# Replacing residues in an antibody against a PH domain-containing protein

The target was a PH domain-containing protein from Flavobacteriaceae.

Target sequence: MEERKKWLDAVEKFRIDINTIVICPHCEKGNLIVNDVAFDESEINKGGERFIECLTCGKFEIVLYRRPPENWYSKNNTNGLS

Starting antibody Fv, numbered sequentially along each chain: VH: QVQLQESGPGLVKPSETLSLTCTVSGFSGKIYFDHWVRQAPGKGLEWLGVIYYNGITNYNTPFTSRLTISVDTSKNQFSLKLSSVTAADTAVYYCARYELSIGSHWGQGTLVTVSS VL: EIVLTQSPDFQSVTPKEKVTITCRASQSVDYKLHWYQQKPDQSPKLLIKHADILQSGIPSRFSGSGSGTDFTLTINSLEAEDAATYYCQQFLDSPETFGQGTKLEIK

This is the structural model for those sequences.
Amino acid sequence: MEERKKWLDAVEKFRIDINTIVICPHCEKGNLIVNDVAFDESEINKGGERFIECLTCGKFEIVLYRRPPENWYSKNNTNGLS
Amino acid sequence: QVQLQESGPGLVKPSETLSLTCTVSGFSGKIYFDHWVRQAPGKGLEWLGVIYYNGITNYNTPFTSRLTISVDTSKNQFSLKLSSVTAADTAVYYCARYELSIGSHWGQGTLVTVSS
Amino acid sequence: EIVLTQSPDFQSVTPKEKVTITCRASQSVDYKLHWYQQKPDQSPKLLIKHADILQSGIPSRFSGSGSGTDFTLTINSLEAEDAATYYCQQFLDSPETFGQGTKLEIK
Repeated sequence: MEERKKWLDAVEKFRIDINTIVICPHCEKGNLIVNDVAFDESEINKGGERFIECLTCGKFEIVLYRRPPENWYSKNNTNGLS
Repeated sequence: QVQLQESGPGLVKPSETLSLTCTVSGFSGKIYFDHWVRQAPGKGLEWLGVIYYNGITNYNTPFTSRLTISVDTSKNQFSLKLSSVTAADTAVYYCARYELSIGSHWGQGTLVTVSS
Repeated sequence: EIVLTQSPDFQSVTPKEKVTITCRASQSVDYKLHWYQQKPDQSPKLLIKHADILQSGIPSRFSGSGSGTDFTLTINSLEAEDAATYYCQQFLDSPETFGQGTKLEIK
């Protein structure tokens, strides 16, 4: 419950506000960063995976979006295959 | 497209170290997870471990003392070392890469037999 | 460790039939479940990712459904080339685990 719930809470916070600062639920020392990769880079609005990771400890969460949030591809993710 | 190929000795003596290399070729995205999976003859798939694109590793519990997964980025390779092998380690060994959103790619597999 | 239990272990099927394979997880894995096909003497091939997303290049007769603990792989109008062993895999938690496999043979 504790760590998994915190990861799910982080997912929701980023869905609402991509600029939210969230401390890593695992190591509690680093901030989480977000990268979005579409299933099809030519049609990014058809969905993909949001990768949320801590660069300090390397723990992460992968979120599937079939209908991406409004802030999809808005933060430092121009091409997941480059 | 990404392609993976396992290489290494097909015969290893008991108590020695099993060593395999997976060579990755083709274009790949930046976020990926490199796995080793094995399959004993006539049995199902057994996950051994993963090395992430950022270098973090996770190993299946029974293997934590014997297994090392590593990467050589200059050669576009990742490797498996399994120490102190016994006949129970005889299996087909697969390497696989999961590219975020894109999916997985598997090597052909290589049979490793542990025998005197 | 999350245990995945597939059903059935084995099924002999006739071409053109609809085939359903189930995978049950010992605890919720949300949607973090993949399905693989493994033909004799071949490596596994990804069919379905995230429970119900069809992998590029996989025929549309394959589909997946379910979430949480109960998942289904469906093959509509089975073809002879679909004779294989099918595995589910969860990737919610480490260690990642596979189901024991379901072998389909053609009558």

All structures and binding effects here were predicted, not measured.

## Candidate 1

Heavy L100M/S101E and light H50D/D52Q replaced three residues touching target E49, plus an aspartate paired with target R66. The candidate was expected to be a far weaker binder than the start. It could not be placed reliably, possibly because the new acids repelled target E49.

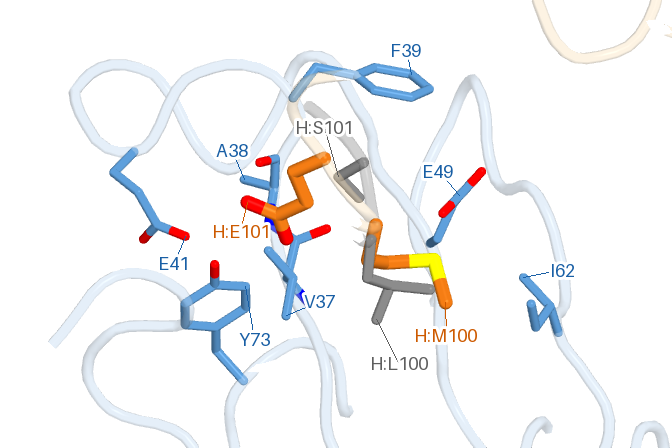
Heavy L100M/S101E overlaid on the earlier pose near target V37 and E49, with old side chains gray, new ones orange and target residues blue. In every panel, a dashed line is a polar contact in that particular model; the text counts only contacts that most of the models share.

## Candidate 2

In heavy F27Y/S101L, the phenylalanine had no lasting contact, while the serine hydrogen-bonded to the backbone of target V37 and E49. A far weaker binder was expected, and its placement was uncertain. Leucine lacks a hydroxyl and may have been too bulky so near the target backbone.

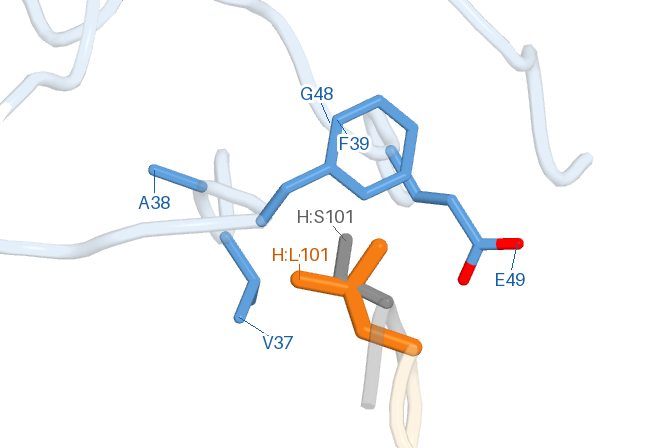
Heavy S101L beside target V37, F39 and E49.

## Candidate 3

Heavy G29Q/I56R changed a glycine with no steady partner and an isoleucine resting on target G58. Expected to be a stronger binder, this became the running best. The glutamine reached target V37 and hydrogen-bonded to E41; the arginine bonded to the target C57 backbone and lay against G58 and K59. These gains apparently outweighed the like charge of target K59.

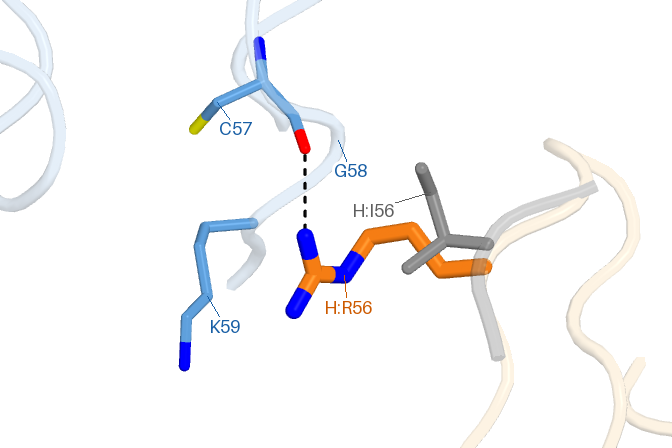
Heavy I56R beside target C57, G58 and K59.

## Candidate 4

Heavy S28D/F33R/Y53P came with light I53F. Heavy S28 had no steady partner, heavy F33 covered target F51, F60 and I62, heavy Y53 met target F51 and E53, and light I53 touched target F39 and L64.

Predicted binding stayed about level. The arginine kept only target F60, and neither aspartate nor proline engaged. Light F53 added target R66 and light K49 paired with target E49, perhaps compensating.

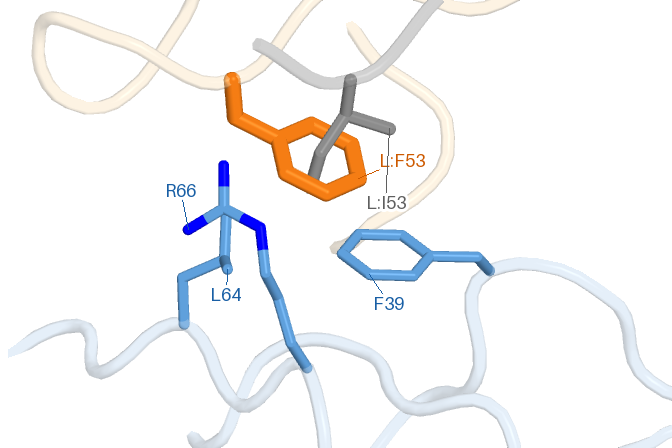
Light I53F among target F39, L64 and R66.

## Candidate 5

Heavy I31R/Y53K/R56Y/L100Y altered three residues surrounding target F51, along with the arginine bonded to target C57. This was expected to be a much weaker binder than the running best. No dependable complex emerged, but putting charged and larger groups around the target's phenyl ring plausibly spoiled its packing.

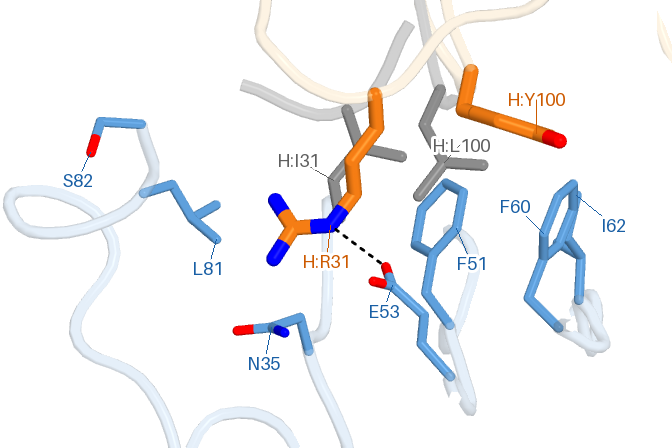
Heavy I31R/L100Y near target N35, F51 and I62.

## Candidate 6

Heavy I31F/L100R replaced two neighbors of target F51, while light Y31F/I53V changed contacts with target R66, F39 and L64. The prediction was a far weaker binder. Its binding geometry was unresolved, though burying arginine where leucine had met target V37, F51 and I62 was probably costly.

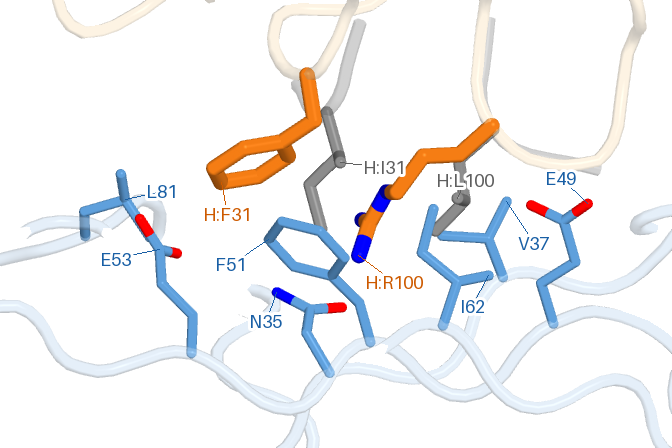
Heavy I31F/L100R near target V37, F51 and I62.

## Candidate 7

Heavy F33R and light Y31G removed two rings, the first against target F51, F60 and I62, the second against target R66. The pair was expected to make a weaker binder. Arginine only grazed target F60 and I62, and glycine held no contact, suggesting that lost packing went uncompensated.

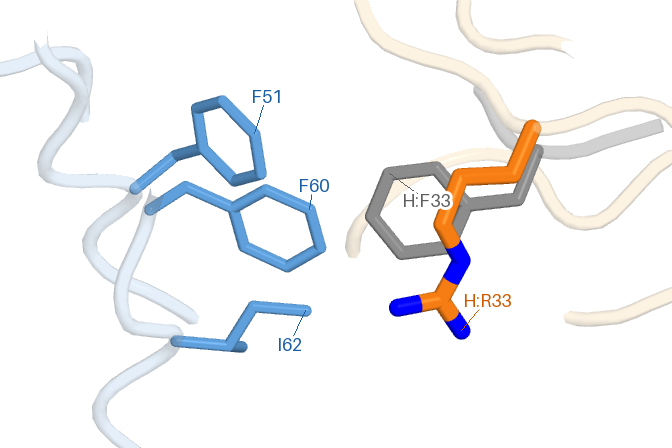
Heavy F33R beside target F51, F60 and I62.

## Candidate 8

Light D30E/Y31E replaced an aspartate that brushed target R4 and the tyrosine on target R66. A stronger binder was expected, and both replacements joined the running best. Light E30 formed a salt bridge with target R4, while light E31 merely skimmed target L64. Glutamate's extra reach toward the arginine was a plausible cause, although neither replacement was tried alone.

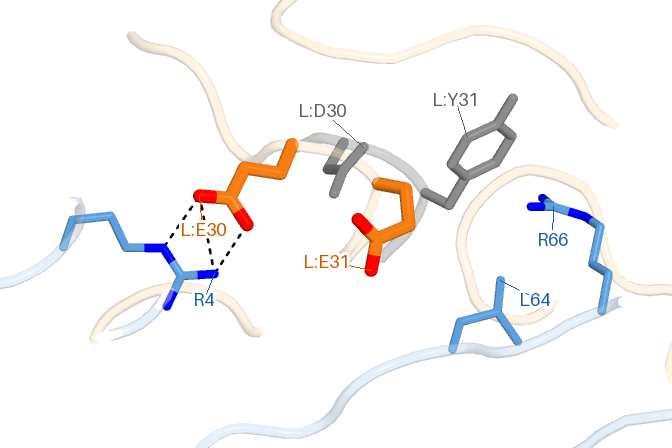
Light D30E/Y31E with target R4, L64 and R66.

## Candidate 9

Light K49Q/I53Y changed a framework lysine on target F39 and the isoleucine on target F39, L64 and R66. The candidate was expected to be a comparable binder and was not kept. Glutamine lightly touched target E49 and L64, while tyrosine preserved all the isoleucine's partners, which may explain the tolerance.

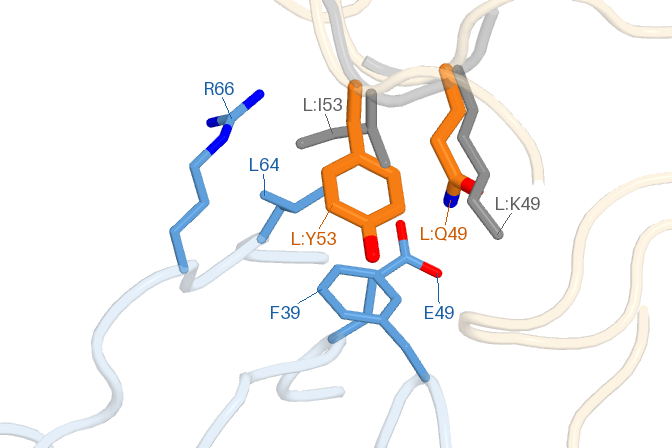
Light K49Q/I53Y among target F39, E49, L64 and R66.

## Candidate 10

Heavy F33W/S101H enlarged both the ring on target F51, F60 and I62 and the serine bonded to target V37 and E49. A much weaker binder was predicted. Tryptophan missed target F51, histidine lacked the serine's side-chain bonds, and heavy Y98 lost its bond to target E49. The extra bulk probably disturbed a close fit.

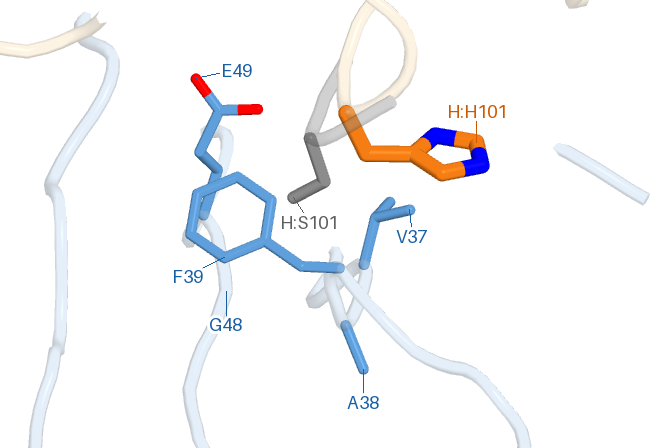
Heavy S101H beside target V37, F39 and E49.

## Candidate 11

Heavy F33L changed the same ring, and light K32Q replaced a lysine that paired with target E61 and bonded to the target I62 backbone. Together they were expected to give a far weaker binder. Leucine retained only target F60, and glutamine only a hydrogen bond to target E61. Reduced packing and the missing salt bridge could both have contributed.

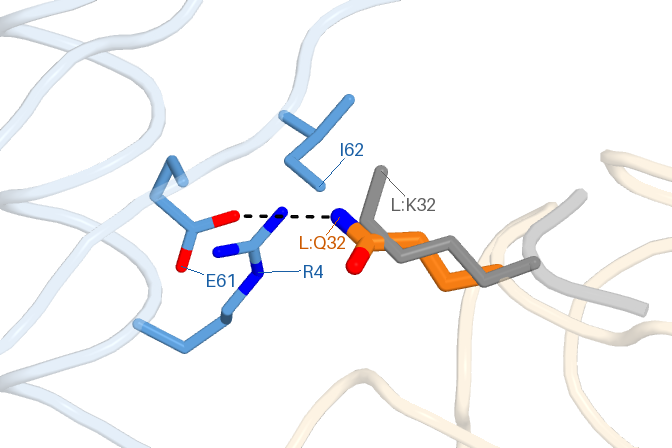
Light K32Q with target R4, E61 and I62.

## Candidate 12

In heavy N54S/S101G, the asparagine had hydrogen-bonded to target E53 and G58, and the serine to target V37 and E49. This candidate was expected to be a weaker binder. Heavy S54 made no lasting contact, and glycine kept just the main-chain bond to target E49. Shedding hydrogen bonds in two loops likely accounted for the decline.

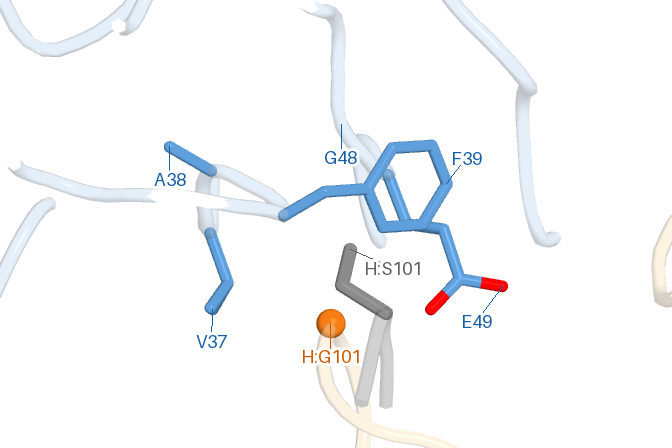
Heavy S101G near target V37, F39 and E49.

## Candidate 13

Heavy Q29I/I102R accompanied light I53T/L92F. Heavy Q29 had rested on target V37, and light I53 on target F39, L64 and R66. Heavy I102 had only grazed target A38 and F39, as light L92 had target R4.

The result was expected to be a stronger binder, and all four replacements were carried forward. Heavy R102 bonded to the target A38 backbone and formed a salt bridge with target E41, while light F92 lay against target R4. These gains seemingly outweighed the reduced contacts of heavy I29 and light T53.

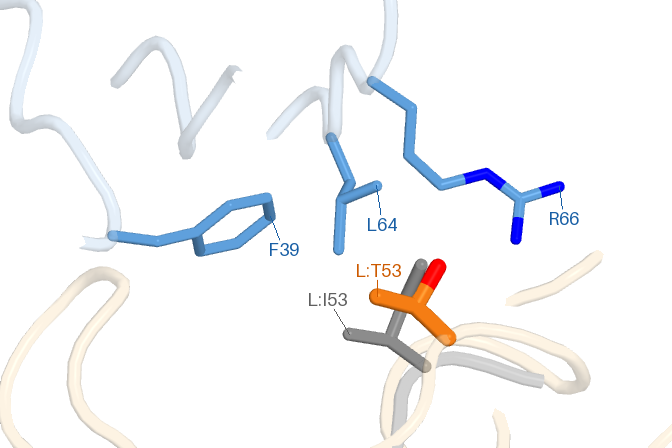
Light I53T with target F39, L64 and R66.

## Candidate 14

Heavy Y53S/L100D/R102F and light E30L replaced two residues against target F51 and the salt-bridge partners of target E41 and R4. A far weaker binder was expected. No trustworthy arrangement was found, but losing both charge pairs and putting an acid near target E49 were likely liabilities.

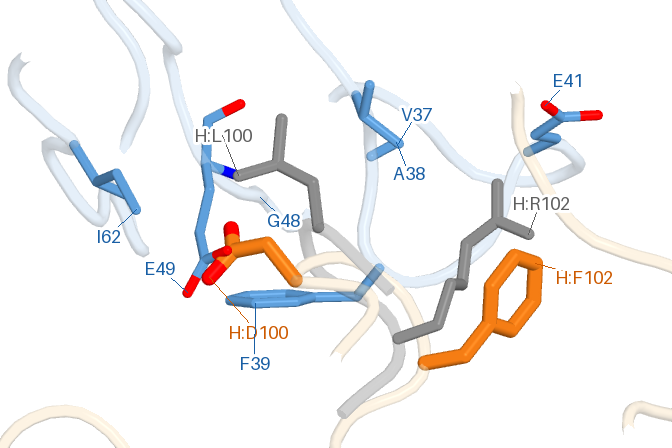
Heavy L100D/R102F overlaid on the earlier pose near target A38, E41 and E49.

## Candidate 15

Heavy L100M/S101G changed the leucine among target V37, E49, F51 and I62 and the neighboring backbone-bonding serine. Expected to be a similar binder, it left the running best unchanged. Flexible methionine kept all four partners, and glycine retained its main-chain bond to target E49. The serine hydroxyl thus seemed dispensable here, perhaps helped by new light-chain packing on target I62 and L64.

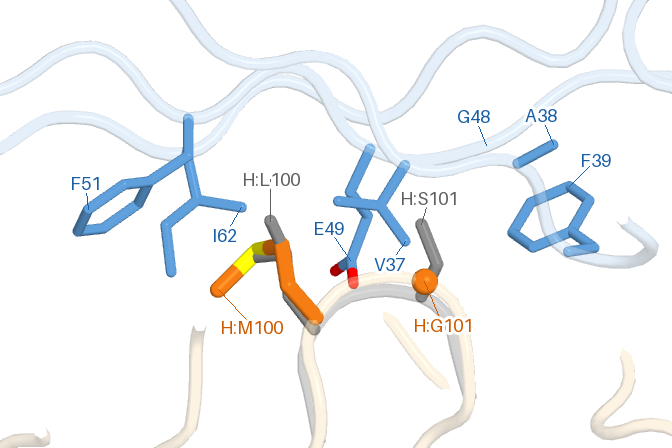
Heavy L100M/S101G among target V37, E49, F51 and I62.

## Candidate 16

Heavy L100F replaced that same leucine, while light F92Q removed the ring on target R4. The expectation was a weaker binder. Phenylalanine kept the leucine's partners and added target R50, but glutamine scarcely reached target R4, and light K32 lost its bond to target I62. Either crowding or the missing light-chain ring could have been responsible.

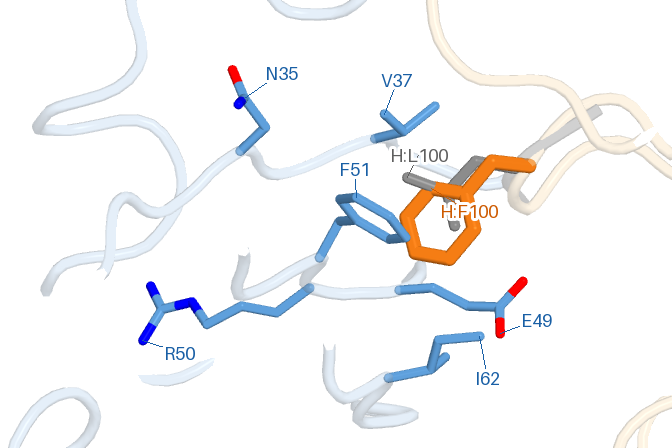
Heavy L100F among target V37, R50, F51 and I62.

## Candidate 17

Heavy I29L/Y53L changed an isoleucine skimming target V37 and a tyrosine that touched target F51 and bonded to target E53. Expected binding was essentially unchanged, and the running best stood. Heavy L29 still skimmed target V37, while heavy L53 disengaged. The contacts did not explain why this cost so little.

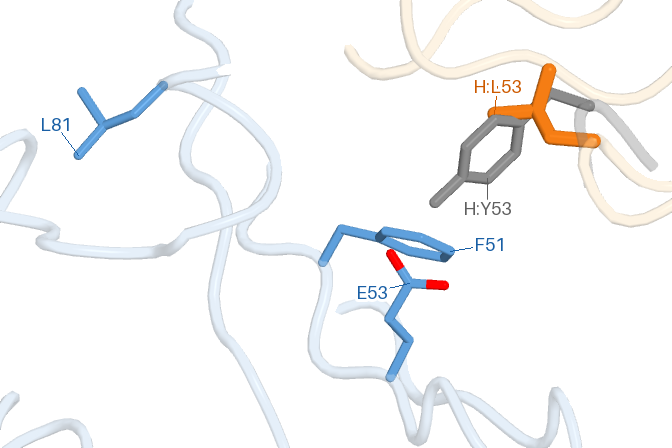
Heavy Y53L near target F51 and E53.

## The final design

Candidate 13 was the overall best, carrying heavy G29I/I56R/I102R and light D30E/Y31E/I53T/L92F. Its interface was confidently modelled, and it was expected to be a far stronger binder than the start.

Final sequence: VH: QVQLQESGPGLVKPSETLSLTCTVSGFSIKIYFDHWVRQAPGKGLEWLGVIYYNGRTNYNTPFTSRLTISVDTSKNQFSLKLSSVTAADTAVYYCARYELSRGSHWGQGTLVTVSS VL: EIVLTQSPDFQSVTPKEKVTITCRASQSVEEKLHWYQQKPDQSPKLLIKHADTLQSGIPSRFSGSGSGTDFTLTINSLEAEDAATYYCQQFFDSPETFGQGTKLEIK

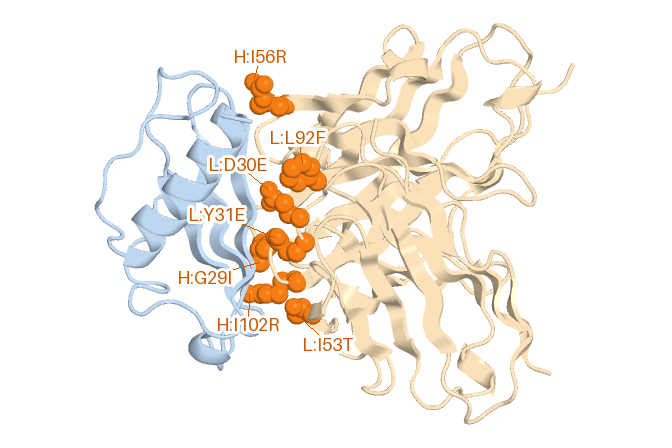
The final complex, with the target pale blue, the antibody pale orange and side chains differing from the start as orange spheres.

## What this target wants from a binder

The predictions favored hydrophobic cover for target V37, F51, F60 and I62, supplied by phenylalanine at heavy 33 and leucine or methionine at heavy 100. Beside the target backbone, they favored a small residue at heavy 101: serine, with glycine tolerated in one of two settings. Heavy Y98 and light H50 added hydrogen bonds to target E49.

Around this core, the favored design matched charges: light E30 with target R4, light K32 with target E61, light D52 with target R66, and heavy R102 with target E41. Heavy R56 bonded to the target backbone, and light F92 covered target R4. Position 53 in either antibody chain appeared more forgiving.

The predictions argued against large residues at heavy 101, charged or aromatic ones at heavy 100, broken salt bridges and, usually, replacing heavy F33. Because replacements always came in groups, each of these preferences remains an inference.